The target was hydrogenase maturation factor HypA from Candidatus Altiarchaeales archaeon HGW-Altiarchaeales-1: MHEISIATSIIDTVIELAAQNNAKKVKKISIEIGKLAMIDKEQLKFGVEILANDTLCKGMDVEIKFLPVKIKCKNEHITTIDEDVEFLDIPKYLKCSKCRDNDGIEILQGKEILIRRVVFG

The starting design was an 81-residue minibinder: QDFEVYLNYRIDVEYDKEMPKKALKLHFKMAIKRLKKKKGKNAKAKLKKLEKKIKKLLKELAKEGDKDPEKFFIKILLFFQ

Co-folded model of the target and the binder:
Amino acid sequence: MHEISIATSIIDTVIELAAQNNAKKVKKISIEIGKLAMIDKEQLKFGVEILANDTLCKGMDVEIKFLPVKIKCKNEHITTIDEDVEFLDIPKYLKCSKCRDNDGIEILQGKEILIRRVVFG
Amino acid sequence: QDFEVYLNYRIDVEYDKEMPKKALKLHFKMAIKRLKKKKGKNAKAKLKKLEKKIKKLLKELAKEGDKDPEKFFIKILLFFQ
């Protein structure tokens, strides 16, 4: 399952970061999910929570937010698609807000998953 | 005492032809659902037309999807625009 593989990567990264900082416990992690990553937020949160149980991350608060999609047109204009727009509705907005067309679109942001913040205690 | 670390640690999500395939399946499923809800006399014809176009996109994906998966991913999103 894709969410479990990503959850494993998150926990491993946080444990390594904890070791580098001589931390004994992780209290909170903040994650951002790109809308175009097609990751189920609740499944990811559940996977992270389960994998945390046998580690120094046990019981940590898991905060997950969506990362907005950013596209660039052939004229270098950047258009941001609000993070509240659902994945299945993204096509409606996939055009340059200034040129008002969809020619030459590149995805600049929205395919990634980011760890933003870790609170140690 | 709590202390915090701020970072931009990127976890890679692999984008190969399975990514555009997943996007295609999800959007197609939603498009079918929306067509069935409308129940207009043209819904059956629209569904058949959509299925024909999706079949064509799946053939293109199988043939060209590994060459530039991100370009194909964008193509699929624009198709459902």
């Amino acid at each position: 399952m894709h969410e479990i593989s990503i959850a494993t990567s998150i926990i491993d990264t946080v444990i390594e970061l904890a070791a580098q900082n001589n931390a004994k416990k992780v209290k909170k992690i903040s994650i951002e999910i790109g809308k175009l990553a097609m990751i189920d937020k609740e499944q990811l949160k559940f996977g992270v929570e389960i994998l945390a149980n046998d580690t120094l991350c046990k019981g940590m608060d898991v905060e997950i937010k969506f990362l907005p999609v950013k596209i660039k047109c052939k004229n270098e204009h950047i258009t941001t698609i609000d993070e509240d727009v659902e994945f299945l509705d993204i096509p409606k907005y996939l055009k340059c807000s200034k040129c008002r067309d969809n020619d030459g679109i590149e995805i600049l942001q929205g395919k990634e998953i980011l760890i933003r913040r870790v609170v140690f205690g | 005492q709590d202390f915090e670390v701020y970072l931009n640690y990127r976890i890679d999500v692999e984008y190969d032809k399975e990514m555009p395939k997943k996007a295609l399946k999800l959007h197609f499923k939603m498009a079918i659902k929306r067509l069935k809800k409308k129940k207009g006399k043209n819904a059956k014809a629209k569904l058949k037309k959509l299925e024909k176009k999706i079949k064509k996109l799946l053939k293109e994906l199988a043939k060209e999807g590994d060459k530039d998966p991100e370009k194909f991913f964008i193509k699929i999103l624009l198709f459902f625009q």

The site had two parts. The binder's strands ran along the target's strand from E112 to F120, while its first and third helices met a largely hydrophobic surface around target L36, M38, F87, L88, P91 and L94. All structures and binding effects here came from prediction, not experiment. Each variant was built on the template, the best design so far, and compared with it.

The first variant, E4R, A23V and L26I, was a step backward in predicted binding. Binder E4 had formed a salt bridge with target R117, and arginine replaced that pairing with like charges, a plausible cost. In the first helix, V23 reached target F87, while I26 shifted from F87 to L88.

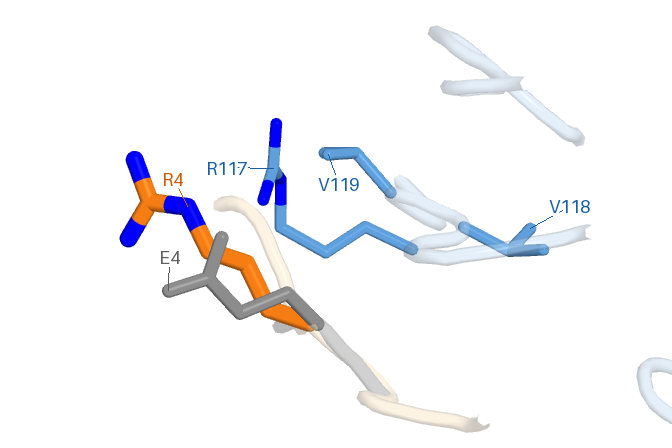
E4R beside target R117, V118 and V119, with the old side chain gray, the new one orange and target residues blue. Dashes in these pictures mark polar contacts in a single prediction; the description keeps to bonds found in a majority of the models.

After V5Q, R10K and V13L, modelled binding was about the same, so the template stayed. Binder Q5 exchanged nonpolar contact with target L17 and F120 for a hydrogen bond to N21. K10 kept the arginine's neighbours, and L13 added target I6 and A37.

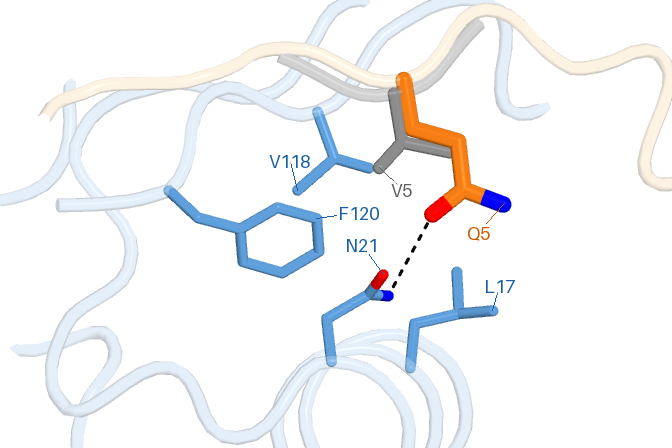
V5Q with target L17, N21, V118 and F120.

With L7V, L77V and Q81E, predicted binding deteriorated. Binder V7 retained its backbone bond to target R116, but the shorter V77 no longer reached target L94, and E81 lost the hydrogen bonds to the P91 and L94 backbone. Glutamate lacks glutamine's amide donor, so the binder's C-terminal end may have been less well anchored.

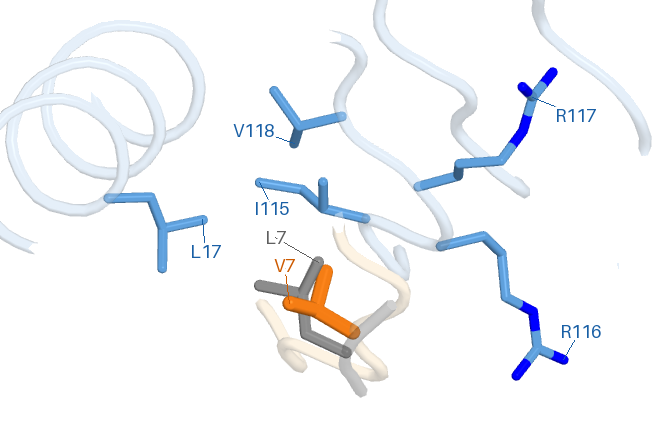
L7V with target L17, I115, R116, R117 and V118.

Q1L, Y9N and L26Y came next, and binding dropped in the model. Binder residue 1 stayed peripheral, and Y26 added target L88. N9 kept the backbone pairing but gave up the ring's contact with target T13 and I115, suggesting that this spot needed bulk.

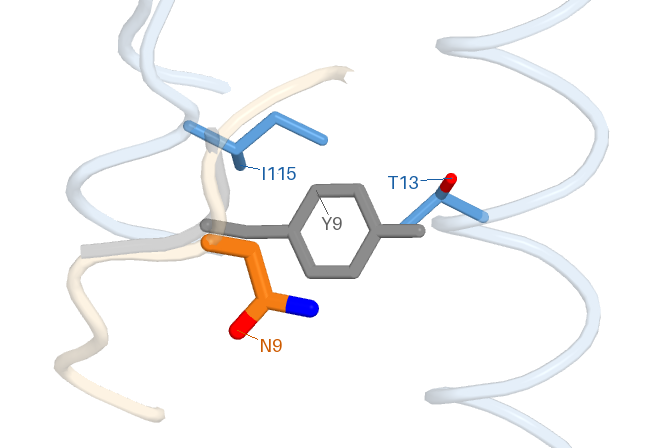
Y9N with target T13 and I115.

The combination L7V, Y9W and V13I was a predicted improvement and became the template. Binder W9 laid a larger ring against target T13 and I115, while V7 kept only its backbone bond. I13 moved from target I113 to A37 and K111, forming a backbone hydrogen bond with K111. That extension of the strand pairing may have helped, though no edit was isolated.

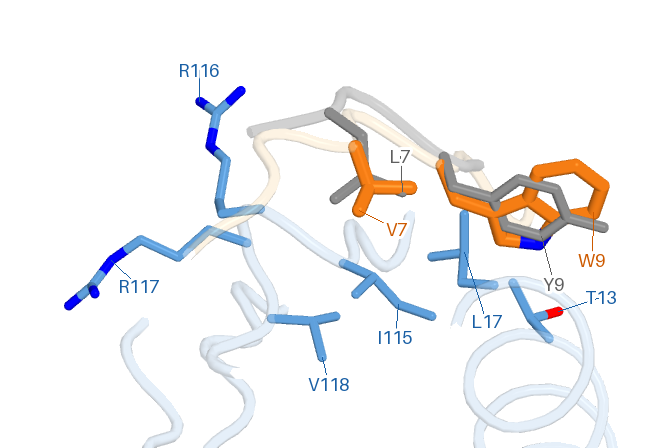
L7V and Y9W with target T13, L17, I115, R116, R117 and V118.

After Y6P, H27L and M30Y, computed binding was stronger, and these edits were carried forward too. Binder L27 offered a fully nonpolar side chain to target L88 and P91. Y30 still lay against L88 and hydrogen-bonded to target D89, whose salt bridge with binder R34 disappeared. P6 let go of target R117, while binder W9 spread onto I113 and L114.

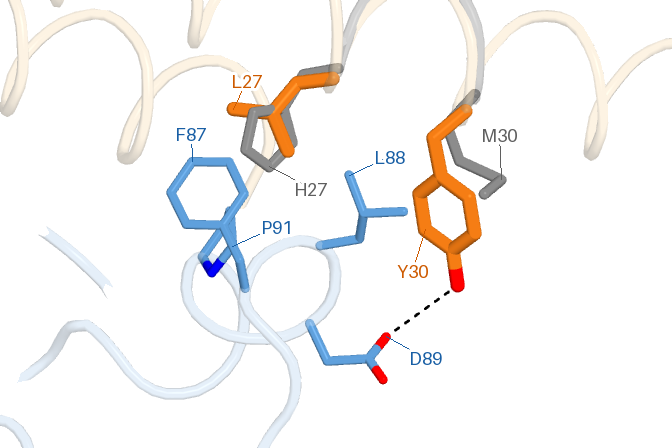
H27L and M30Y with target F87, L88, D89 and P91.

With F3Y, Y30V and F73Q, predicted binding deteriorated sharply. Binder F73 had nestled among target L36, M38, F87 and I107; glutamine offered only a hydrogen bond to the L36 backbone, probably leaving that hydrophobic pocket unfilled. V30 also lost the bond to target D89, whereas Y3 remained against F120.

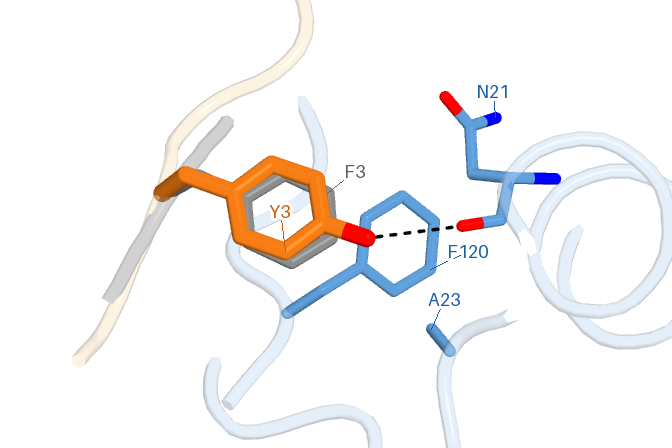
F3Y with target N21, A23 and F120.

The next variant carried R10N, I13L and K22R, and modelled binding fell. Neutral N10 lost the binder's salt bridge to target E112. L13 still touched target I113 but lost A37 and the K111 backbone bond, and R22 no longer hydrogen-bonded to target M38. Any of these losses could have contributed.

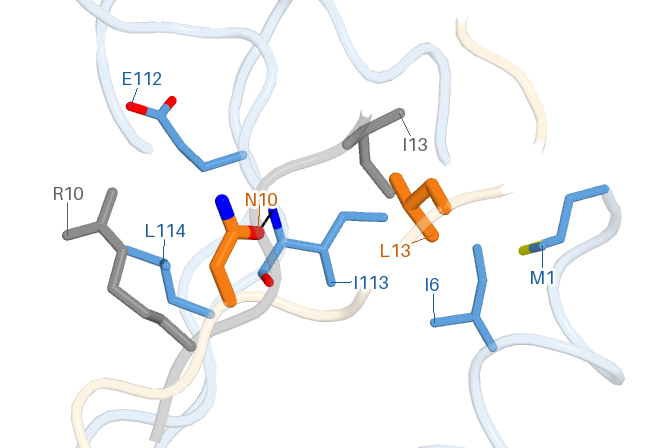
I13L and R10N with target M1, I6, E112, I113 and L114, the old binder superimposed on the new pose.

E4D, Y15G and I74L were a step backward in the prediction. Binder D4 preserved the salt bridge to target R117, and L74 kept I105 and I107. Glycine at 15 looked the likelier cause, since it removed the tyrosine's contact with target K111 and its hydrogen bond to the L36 backbone.

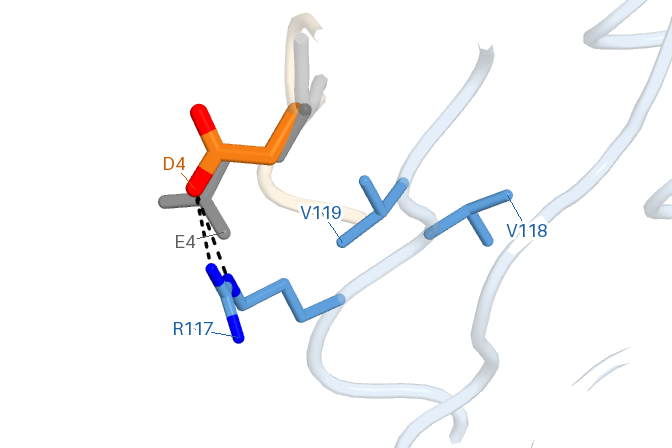
E4D with target R117, V118 and V119.

Predicted binding after V5F, D12S and I13M was much weaker. Binder F5 added target N21, S12 stayed at the margin, and M13 kept the K111 backbone bond while losing I113. Binder W9 also slipped from target I113 and L114, but these modest changes did not explain so large a fall.

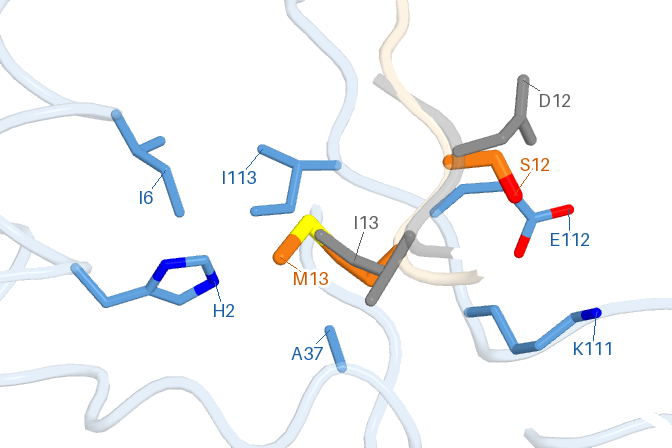
I13M and D12S with target H2, I6, A37, K111, E112 and I113.

With I13D, Y15F and I74L, computed binding declined. Binder D13 made no lasting contact, as might be expected of a charge facing target A37 and I113. F15 stayed against target K111 but had no hydroxyl for the L36 backbone. L74 again kept the isoleucine's partners.

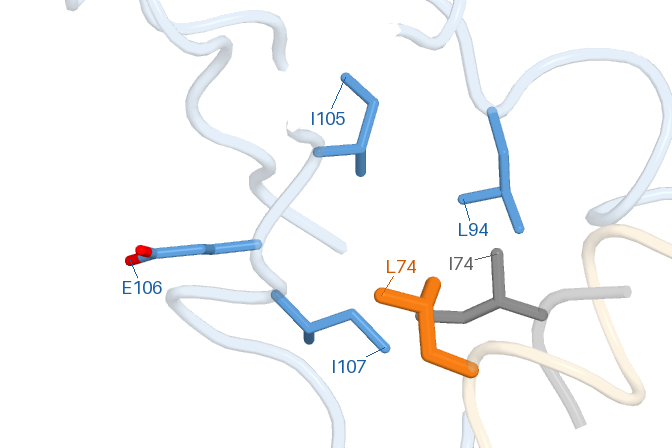
I74L with target L94, I105, E106 and I107.

E70P, F73I and L78M followed, and binding dropped in the model. Proline removed binder E70's salt bridge with target K111, and M78 traded target N102 for P91. I73 merely grazed target M38, which suggested that hydrophobicity without the ring's reach was not enough there.

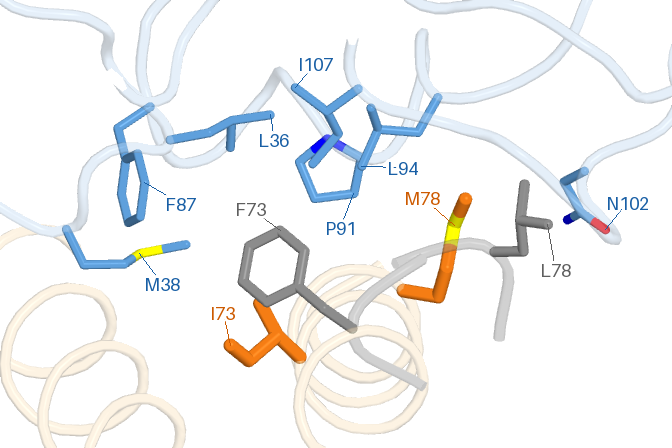
F73I and L78M with target L36, M38, F87, P91, L94, N102 and I107.

The set F3D, I13Q and F73R was a large predicted step backward. Binder D3 kept its backbone bond but lost the ring's contact with target N21 and F120, and Q13 abandoned target K111 for H2. R73 reached target L36 and M38 but missed F87 and I107, and brought a positive charge close to K111, probably a poor fit.

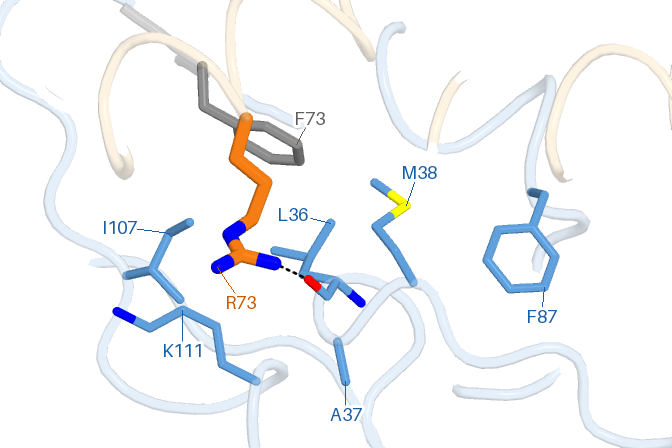
F73R with target L36, A37, M38, F87, I107 and K111.

After I11E, P20M and Y30H, modelled binding was essentially unchanged, and the template stood. Binder residue 11 held target I113 through its backbone, which glutamate could do equally well, and residue 20 stayed clear of the interface. H30 reproduced the tyrosine's contact with target L88 and its hydrogen bond to D89.

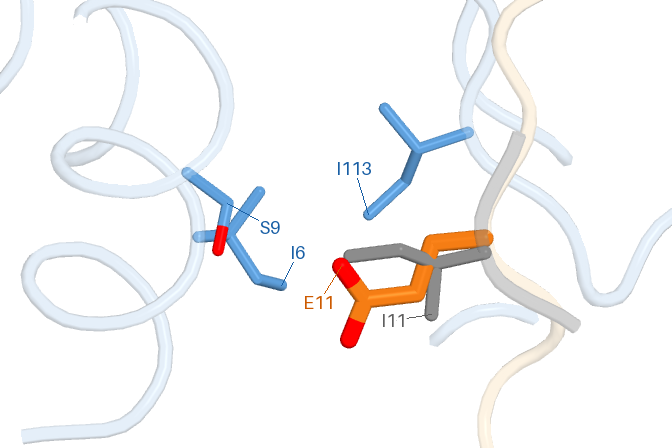
I11E with target I6, S9 and I113.

With R10Q, I13L and Y30E, predicted binding deteriorated. Binder Q10 lost the salt bridge to target E112, and L13 again lacked the K111 backbone bond. E30 lost the hydrogen bond to target D89 and placed a like charge nearby, which was probably unfavorable.

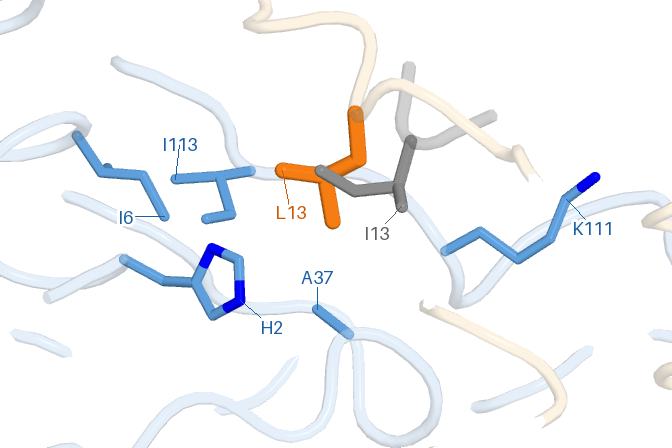
I13L with target H2, I6, A37, K111 and I113.

The variant with E4A, L77H and L78M saw computed binding fall steeply. Binder A4 could not form the R117 salt bridge. H77 hydrogen-bonded to the backbone of target P91 and K92 but left F87 and L94, and M78 lost regular contact altogether. The new polar bonds apparently did not make up for these losses.

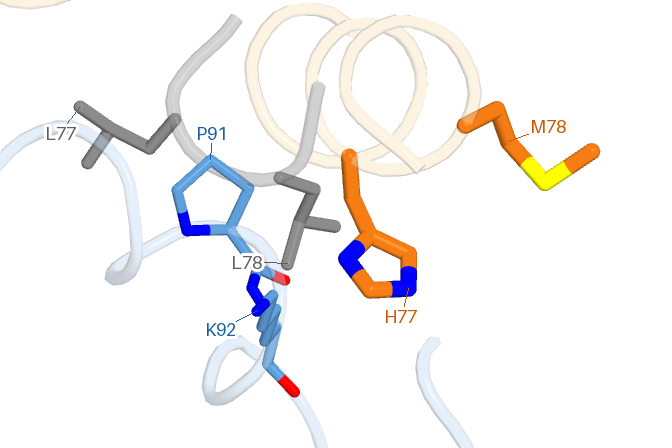
L77H and L78M with target P91 and K92, the old binder superimposed on the new pose.

The best design overall combined Y6P, L7V, Y9W, V13I, H27L and M30Y. It had a confidently modelled interface and was predicted to bind far better than the start: QDFEVPVNWRIDIEYDKEMPKKALKLLFKYAIKRLKKKKGKNAKAKLKKLEKKIKKLLKELAKEGDKDPEKFFIKILLFFQ

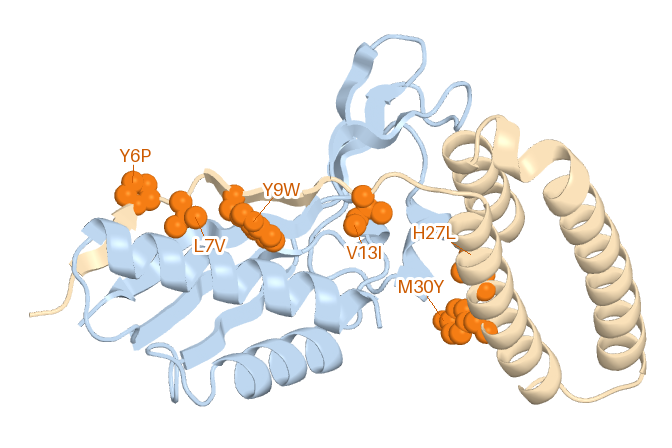
The final complex, target pale blue and binder pale orange, with side chains changed from the start as orange spheres.

Since edits always came in groups, each position's preference remains an inference. Along the target's strand, the predictions favored backbone pairing supported by aromatics: binder F3 against target F120, and W9 against T13 and I115. They also favored isoleucine at binder 13, Y15 bonding to target L36, and complementary charges, with acids at binder 4 and 70 for target R117 and K111 and a base at 10 for E112.

On the helical side, they favored binder F73 in the pocket of target L36, M38, F87 and I107, leucines at 27, 77 and 78 around target L88, P91 and L94, and Q81 bonding to the target backbone. Binder 30 suited a ring able to hydrogen-bond to target D89, either tyrosine or histidine, while 11 and 20 appeared tolerant. The models argued against small or polar replacements for binder 3, 9, 73 and 77, against removing the hydroxyl of Y15, and against breaking the salt bridges to target R117, E112 and K111.